The target is 6-carboxy-5,6,7,8-tetrahydropterin synthase from Escherichia coli O157:H7.

Target sequence: MMSTTLFKDFTFEAAHRLPHVPEGHKCGRLHGHSFMVRLEITGEVDPHTGWIIDFAELKAAFKPTYERLDHHYLNDIPGLENPTSEVLAKWIWDQVKPVVPLLSAVMVKETCTAGCIYRGE

Starting minibinder: GVHVEPNGVDVDLPVNDATLAEVKRLRRRYRREVREGKDSDEEIRRKKRLTRLLSTLIEVMKQDIKDEKARLANQ

Predicted starting complex, target first:
């Protein structure tokens, strides 16, 4: 049995603040920026088509979740009242896993060099 | 103030009428620059995205200012 992981990256912009950081910490300020989300899909490659799933279908499955995040204030979204990268990654997993059963990881990056990977465990 | 970075915007505390006015002025500037069309296609797309982000920030800031006024009225 051959198992392969593919991925698709999405970028959205949103406003947020971290309400539980120490007083005066810059992350407690209101700010907005770009987030990168990577969805990883793991499964068997179809020997006829050569792929695991159609990327267009993956994009369509993520679209409702994407639209809730993109250009919104994350702290108003139920479950994201404390929107750290770790909380956001798990929240995205919970939204997407039911409609993309082969989802194997969600990565959230707020910067080029650091991020969070959630694998559903 | 209001600090703009390549992919984001940071609003200094406290959030108040002065900082709200700064964010509104920045959004008007970006809208004008997008309409004028003198920037590269990439920069125009960036300014369009930031304009939408600034609209989100404005709504959050308005609510913050409203909440603070309500808090002070209850003292």
């Amino acid at each position: 049995m051959m198992s392969t992981t593919l991925f698709k990256d999405f970028t959205f912009e949103a406003a947020h603040r971290l309400p539980h950081v120490p007083e005066g910490h810059k992350c407690g300020r209101l700010h907005g920026h770009s987030f990168m989300v990577r969805l990883e899909i793991t499964g068997e490659v179809d020997p006829h088509t050569g792929w695991i799933i159609d990327f267009a279908e993956l994009k369509a499955a993520f679209k409702p979740t994407y639209e809730r995040l993109d250009h919104h204030y994350l702290n108003d979204i139920p479950g994201l009242e404390n929107p750290t990268s770790e909380v956001l990654a798990k929240w995205i997993w919970d939204q997407v896993k039911p409609v993309v059963p082969l989802l194997s990881a969600v990565m959230v990056k707020e910067t080029c060099t650091a991020g969070c990977i959630y694998r559903g465990e | 103030g209001v600090h703009v970075e390549p992919n984001g915007v940071d609003v200094d505390l406290p959030v108040n009428d002065a900082t709200l006015a700064e964010v509104k002025r920045l959004r008007r500037r970006y809208r004008r620059e997008v309409r004028e069309g003198k920037d590269s296609d990439e920069e125009i797309r960036r300014k369009k995205r930031l304009t939408r982000l600034l609209s989100t920030l404005i709504e959050v800031m308005k609510q913050d200012i409203k909440d603070e006024k309500a808090r002070l009225a209850n003292q």

All structures and outcomes here are computed predictions, not measurements from an assay.

## Mutant 1: Leu13Gly

The binder bearing Leu13Gly is predicted to outperform the starting design. Leu13 sits in a binder loop and rests against target Arg29, whereas glycine only grazes it. The contacts don't explain the gain, though glycine's backbone freedom may help the neighbouring strand settle. This mutant becomes the parent, meaning the best design so far and the base for further swaps.

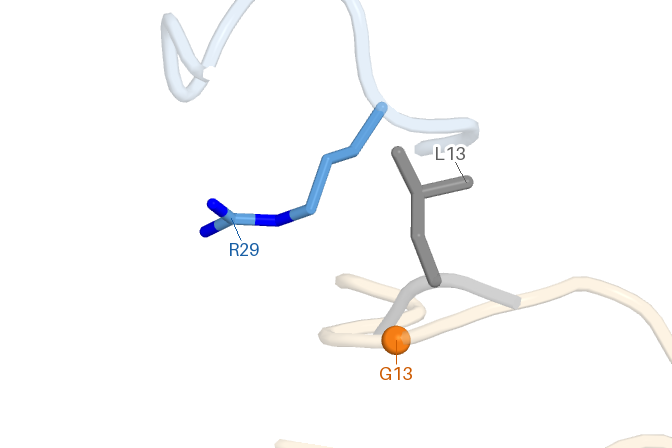
Leu13Gly beside target Arg29, with the old side chain in gray, the new residue in orange and the target in blue. Throughout, dashed lines are the polar contacts of just the one model drawn; the text counts only contacts that most of the models share.

## Mutant 2: Val9Thr + Asp10Ile + Asp12Val + Leu53Ile

With these four swaps, predicted binding improves slightly. The binder's second strand shifts its pairing by one residue: the backbone hydrogen bonds to target Gly32 and Leu30 pass from binder positions 9 and 11 to 10 and 12. Both aspartate salt bridges to target Arg29 go, as does binder Asn7's backbone bond to target Ser34, and Thr9 lies against target His31 and His33.

In the binder's second helix, Ile53 keeps leucine's contact with target Gly32 but exchanges Ala14 for Glu13 and His33. The salt bridge to target Glu13 moves from binder Arg49 to Arg52. No single swap can take the credit, and all four carry forward.

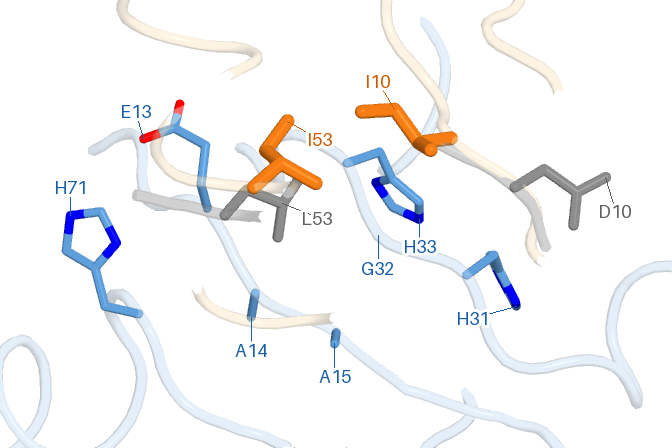
Leu53Ile and Asp10Ile with target Glu13 to Ala15, His31 to His33, and His71.

## Mutant 3: Thr9Val + Ile10Leu + Arg32Lys + Gln63Glu

This combination weakens predicted binding. On the strand, Val9 still meets target His31 and His33, and Leu10 keeps the backbone bond to target Gly32. Binder positions 32 and 63, in the first and second helices, have no lasting target contact before or after. Such similar contacts leave the loss unexplained, and the parent stays.

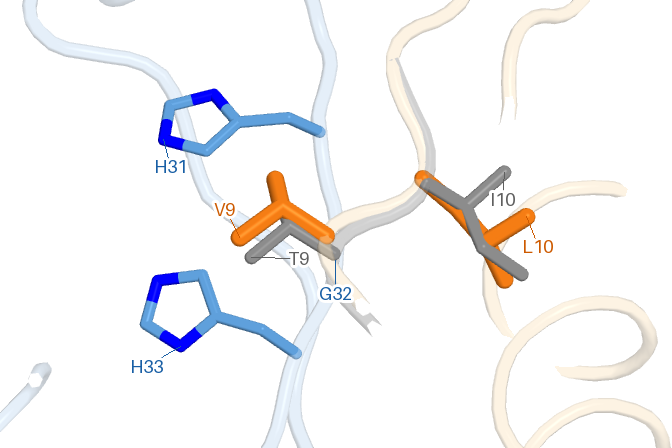
Thr9Val and Ile10Leu alongside target His31, Gly32 and His33.

## Mutant 4: Arg49Tyr

For Arg49Tyr, the prediction is weaker binding than the parent's. This second-helix position trades contact with target Glu13 for Ser34, and binder Thr9 loses its packing against target His33. A flexible, positive side chain may suit the area around the acidic Glu13 better than a rigid ring does. Arg49 is kept.

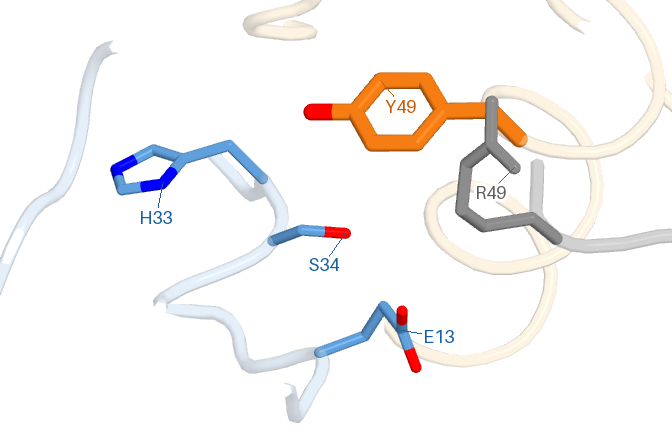
Arg49Tyr near target Glu13, His33 and Ser34.

## Mutant 5: Glu59Lys

In the Glu59Lys mutant, the binder's modelled hold on the target is about the same. Glu59, on the second helix, has no regular partner, while lysine reaches target His71 and hydrogen bonds to its backbone. Binder Arg52 stops packing against that same histidine, so the gains and losses may cancel. The swap is not kept.

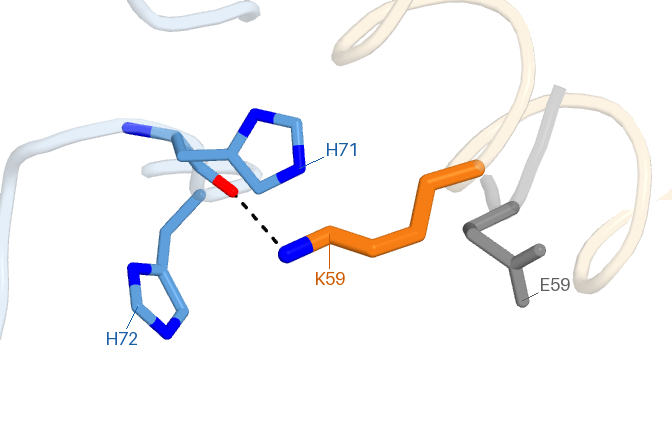
Glu59Lys with target His71 and His72.

## Mutant 6: Asp67Lys

The binder bearing Asp67Lys is predicted to perform like the parent. The swap reverses a charge late in the second helix, but neither side chain engages the target consistently in this design, which fits the flat result. The parent is unchanged.

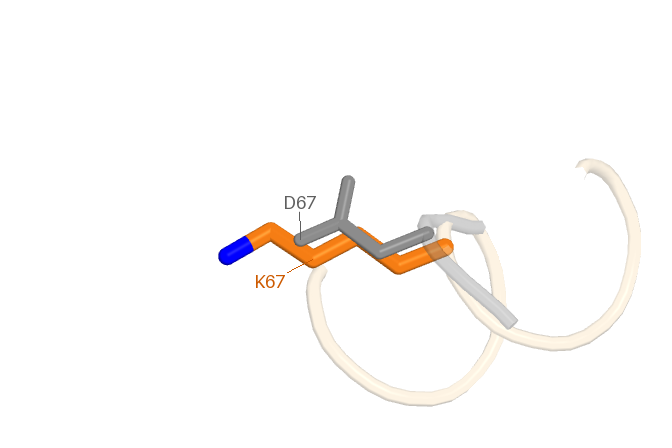
Asp67Lys, with no target residue close enough to draw.

## Mutant 7: Ile10Thr

If Ile10Thr is introduced, binding is expected to stay about the same. Both residues make the strand's backbone hydrogen bond to target Gly32, a bond that doesn't involve the side chain. Both are also beta-branched, a shape that suits strands, which may be why the added polarity is tolerated. Ile10 stays.

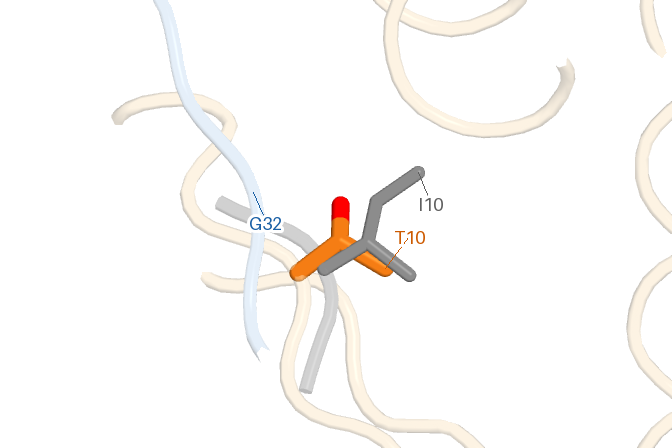
Ile10Thr opposite target Gly32.

## Mutant 8: Ile10Leu + Val12Asp + Thr56Val + Asp64Met

Together these swaps have little effect on predicted binding. Strand positions 10 and 12 lose their backbone bonds to target Gly32 and Leu30. Instead, Leu10 lies against target Lys26, Arg29 and His31, Asp12 forms a salt bridge with that arginine, and binder Asn7 hydrogen bonds to target Ser34 and Glu110.

On the helix, Val56 touches target Glu13, Ala14 and His71, where threonine touches His71 and His72. Met64 replaces a salt bridge to target Arg17 with packing against Leu30 and Tyr73. Helpful and harmful changes could be masking each other, and none is carried forward.

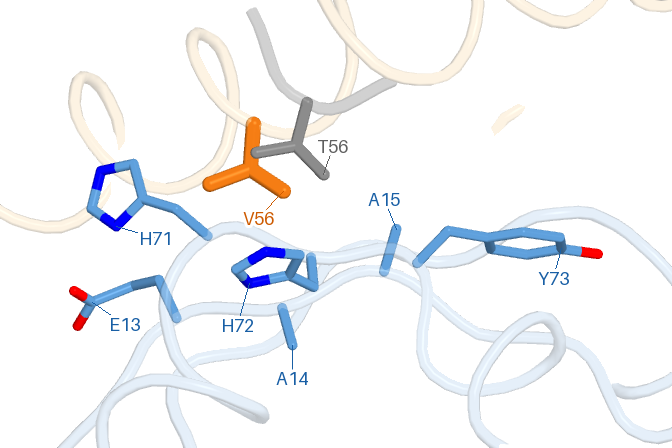
Thr56Val among target Glu13, Ala14, Ala15, His71, His72 and Tyr73.

## Mutant 9: Val11Ser

For Val11Ser, the computed verdict is no real change. Valine on the binder strand leans on target Arg29 and His31, while the smaller serine just brushes Leu30 and His31. Binder Glu5 also loses its salt bridge to target Lys26. Neither lost interaction seems essential, and the parent stands.

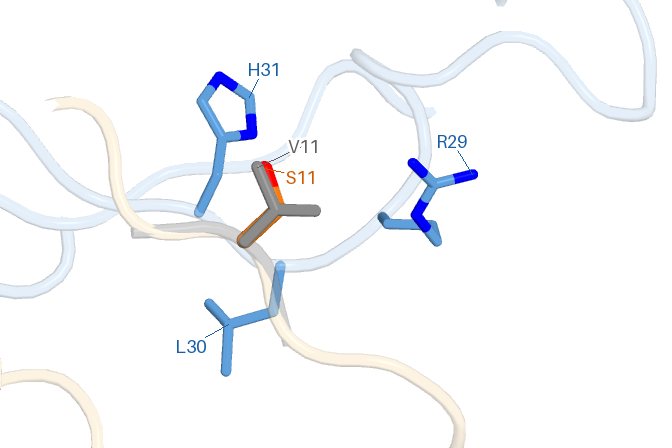
Val11Ser next to target Arg29, Leu30 and His31.

## Mutant 10: Ile10Asn + Val12Gln + Arg52Trp + Val60Trp

In this mutant, the predicted hold on the target is far weaker. The binder can't be placed reliably, so there are no new contacts to read. In the parent, Ile10 and Val12 pair with the target backbone, Arg52 engages target Glu13 and His71, and Val60 sits against target Leu30 and Tyr73. Two polar strand residues and two bulky rings on the helix may disrupt both elements, but the blame can't be divided. All four are dropped.

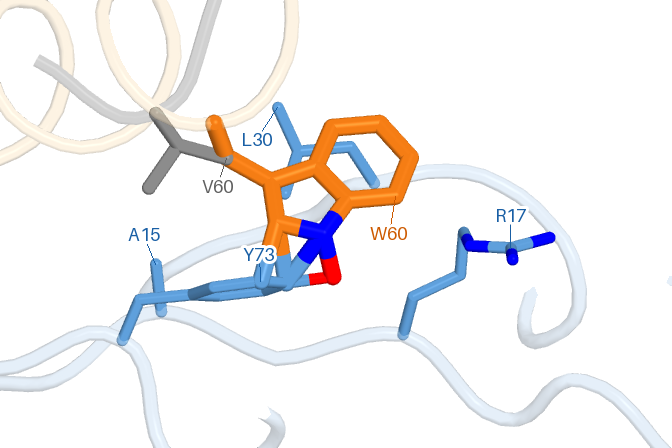
Val60Trp with target Ala15, Arg17, Leu30 and Tyr73.

## Mutant 11: Asp64Leu

The binder bearing Asp64Leu is predicted to outperform the parent. This second-helix position gives up its salt bridge to target Arg17 and joins binder Val60 against target Leu30 and Tyr73. Covering that hydrophobic patch is plausibly worth more than an ion pair that competes with water. Methionine reaches the same patch in mutant 8 without a net gain, but comes with three other swaps.

Elsewhere, binder Val15 gains contact with target Leu30, binder Asn7 meets target Thr111, and binder Thr9 hydrogen bonds to target His33, while some helix contacts with target Glu13, His71 and His72 lapse. This is the new parent.

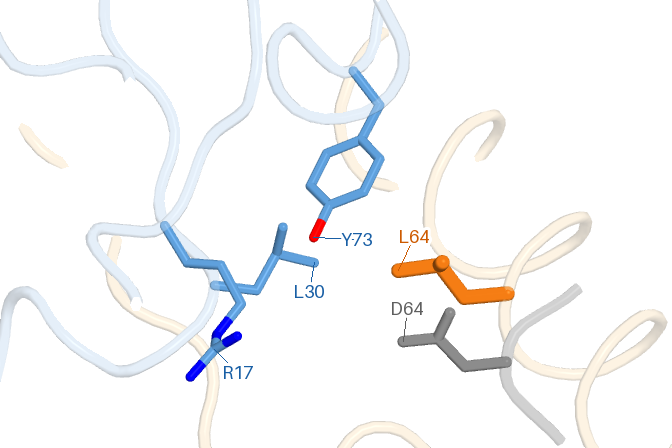
Asp64Leu with target Arg17, Leu30 and Tyr73.

## Mutant 12: Asp41Glu

If Asp41Glu goes in, predicted binding stays about the same. The swap lengthens an acidic side chain early in the second helix, where neither version has a steady partner on the target. It is not kept.

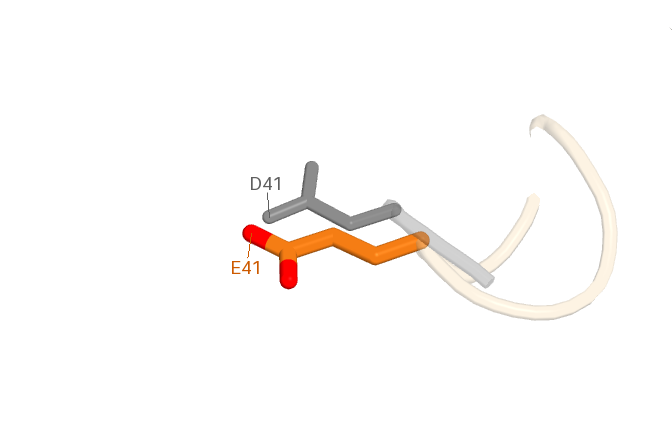
Asp41Glu, with no target residue near enough to show.

## Mutant 13: Val11Gln

Val11Gln has essentially no effect on modelled binding. Glutamine keeps the contact with target His31 and reaches Lys26 in place of Arg29. Taken with the serine mutant, this suggests that the strand doesn't need a hydrophobic side chain here. Val11 remains.

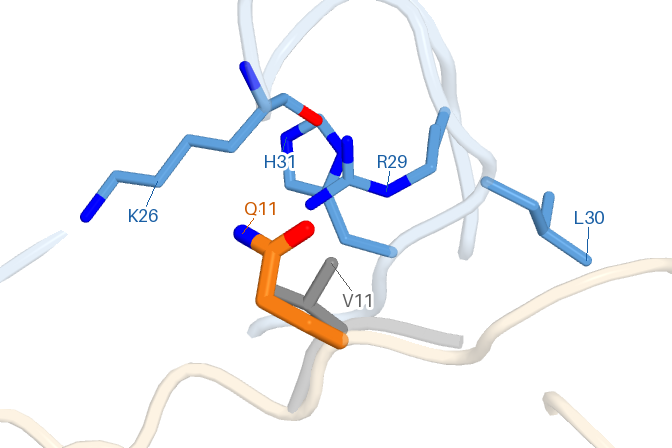
Val11Gln near target Lys26, Arg29, Leu30 and His31.

## Mutant 14: Ile53Val

For Ile53Val, predicted binding is level with the parent's. Valine is one carbon smaller, yet from the second helix it touches the same target residues, Gly32, His33 and Ser34. The extra carbon appears dispensable, though the parent keeps Ile53.

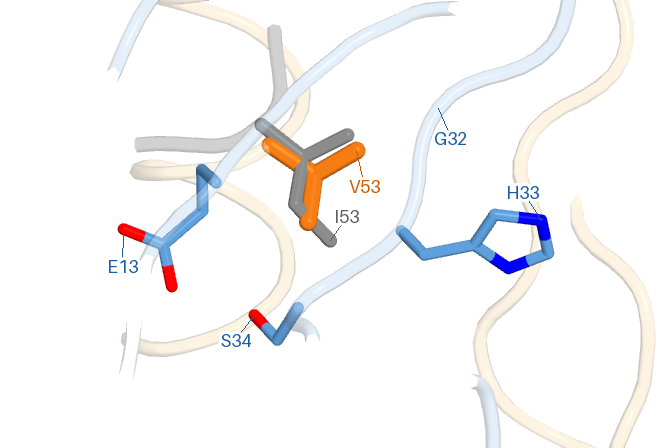
Ile53Val with target Glu13, Gly32, His33 and Ser34.

## Mutant 15: Asp67Lys

With Asp67Lys on the current parent, the binder's predicted hold is slightly stronger. Aspartate has no stable partner, whereas lysine now forms a salt bridge with target Asp76. The same swap is neutral in mutant 6, and the two parents differ only by Asp64Leu. Leu64, about a turn away, may seat this end of the helix so that the lysine can reach. Lys67 carries forward.

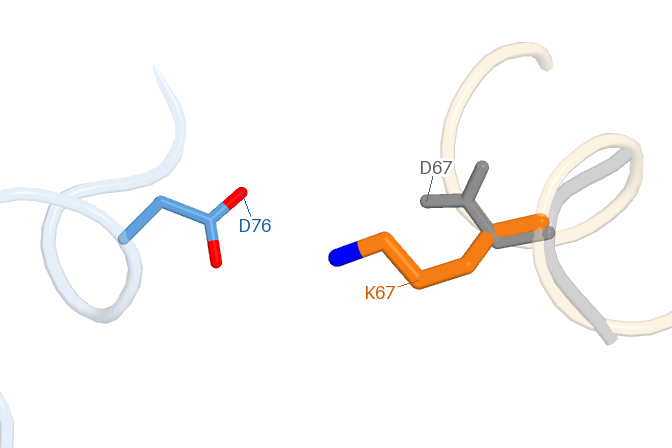
Asp67Lys with target Asp76.

## Mutant 16: Val60His

The binder bearing Val60His is predicted to underperform the parent by a wide margin. Valine on the second helix nestles among target Ala15, Leu30 and Tyr73. Histidine keeps the latter two but loses Ala15, and binder Val15 comes off target Leu30. A larger, polar ring probably fits poorly in this snug hydrophobic spot. Val60 stays.

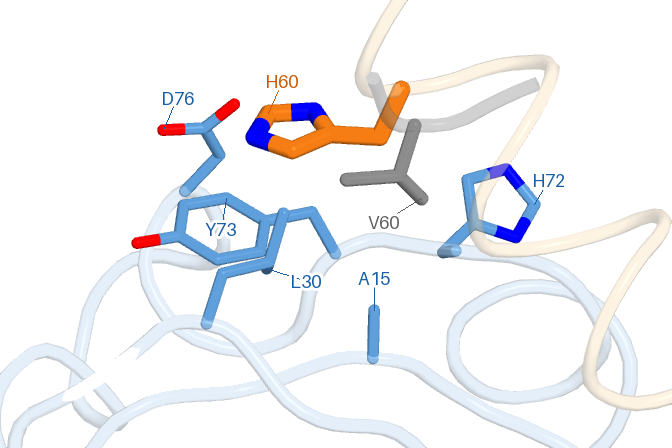
Val60His among target Ala15, Leu30, His72, Tyr73 and Asp76.

## Mutant 17: Ile10Asn + Ile53Ser + Thr56Lys + Met61Val

If these four swaps are introduced, predicted binding weakens sharply, and no trustworthy bound arrangement emerges. In the parent, Ile10 pairs with target Gly32, Ile53 covers target Gly32 and His33, Thr56 fits against target Glu13, Ala14 and His71, and Met61 skims target Leu30.

Serine may remove useful packing and lysine may crowd the helix face. Asparagine, also present in mutant 10, generally favors strands less than isoleucine does. None of these swaps is tested alone, and none is kept.

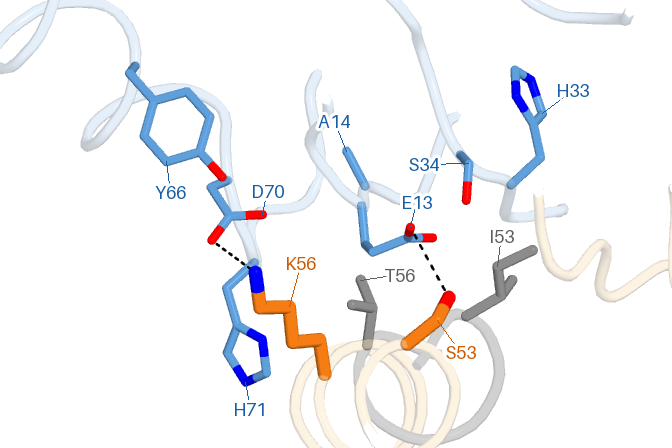
Thr56Lys and Ile53Ser with target Glu13, Ala14, His33, Ser34, Tyr66, Asp70 and His71.

## Mutant 18: Arg46Ile

Arg46Ile leaves predicted binding about where it is. Neither residue at this second-helix position holds a contact with the target. Contacts shift elsewhere, including loss of the hydrogen bond from binder Thr9 to target His33, at no evident net cost. The parent is retained.

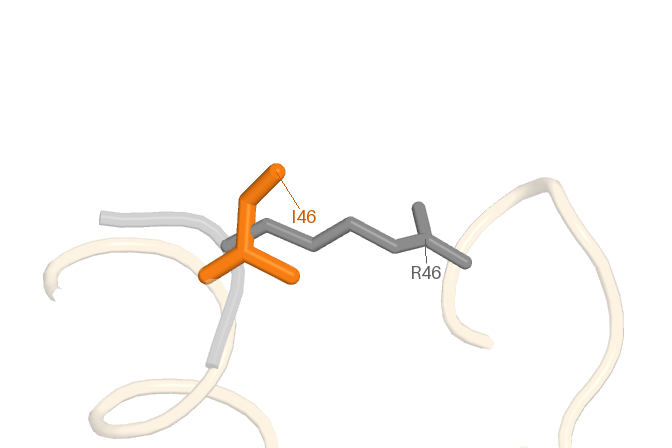
Arg46Ile, with no target residue within drawing range.

## Mutant 19: Arg52Lys

For Arg52Lys, the prediction is about the same binding as the parent's. Lysine still extends from the second helix to lie against target Glu13, but lacks arginine's salt bridge. That bridge seems to add little, at least while the contact and positive charge remain. Arg52 stays.

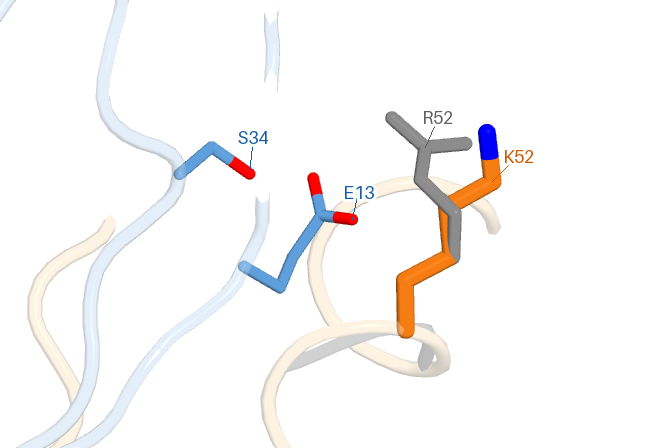
Arg52Lys beside target Glu13 and Ser34.

## What this target wants

The best design overall is mutant 15, predicted to bind far better than the start. It carries Val9Thr + Asp10Ile + Asp12Val + Leu13Gly + Leu53Ile + Asp64Leu + Asp67Lys.

Final sequence: GVHVEPNGTIVVGPVNDATLAEVKRLRRRYRREVREGKDSDEEIRRKKRLTRILSTLIEVMKQLIKKEKARLANQ

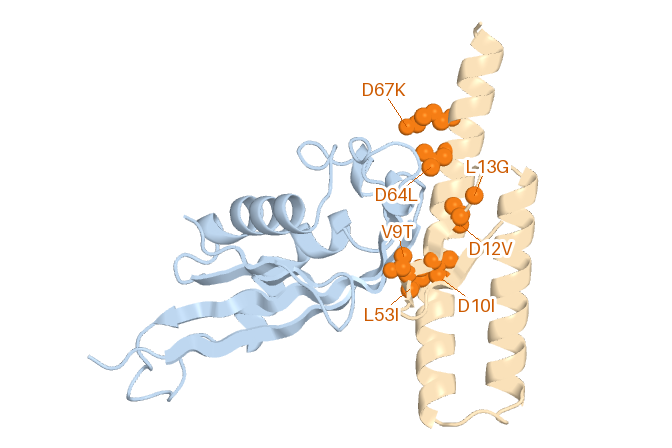
The final complex, with the target in pale blue, the binder in pale orange and the side chains that differ from the start as orange spheres.

The predictions favor a binder that lays a strand along target Leu30 to His33 and packs a helix beside it. In the best design, binder Ile10 and Val12 supply the backbone pairing. Beta-branched isoleucine and threonine both suit position 10, position 11 accepts polar residues, and glycine is preferred to leucine at loop position 13.

On the helix, the clearest preference is for hydrophobic cover over target Leu30 and Tyr73, with a compact valine at binder position 60 and leucine over aspartate at 64. With that leucine present, binder Lys67 adds a little, apparently through target Asp76. Isoleucine or valine at 53, threonine at 56 and arginine or lysine at 52 complete the binder's contact face, while positions 41 and 46 tolerate the swaps tried.

The predictions argue against histidine at binder position 60 and tyrosine at 49. They also disfavor combining Asn10 with bulky or charged replacements on the packed helix face, although those effects are seen only in groups.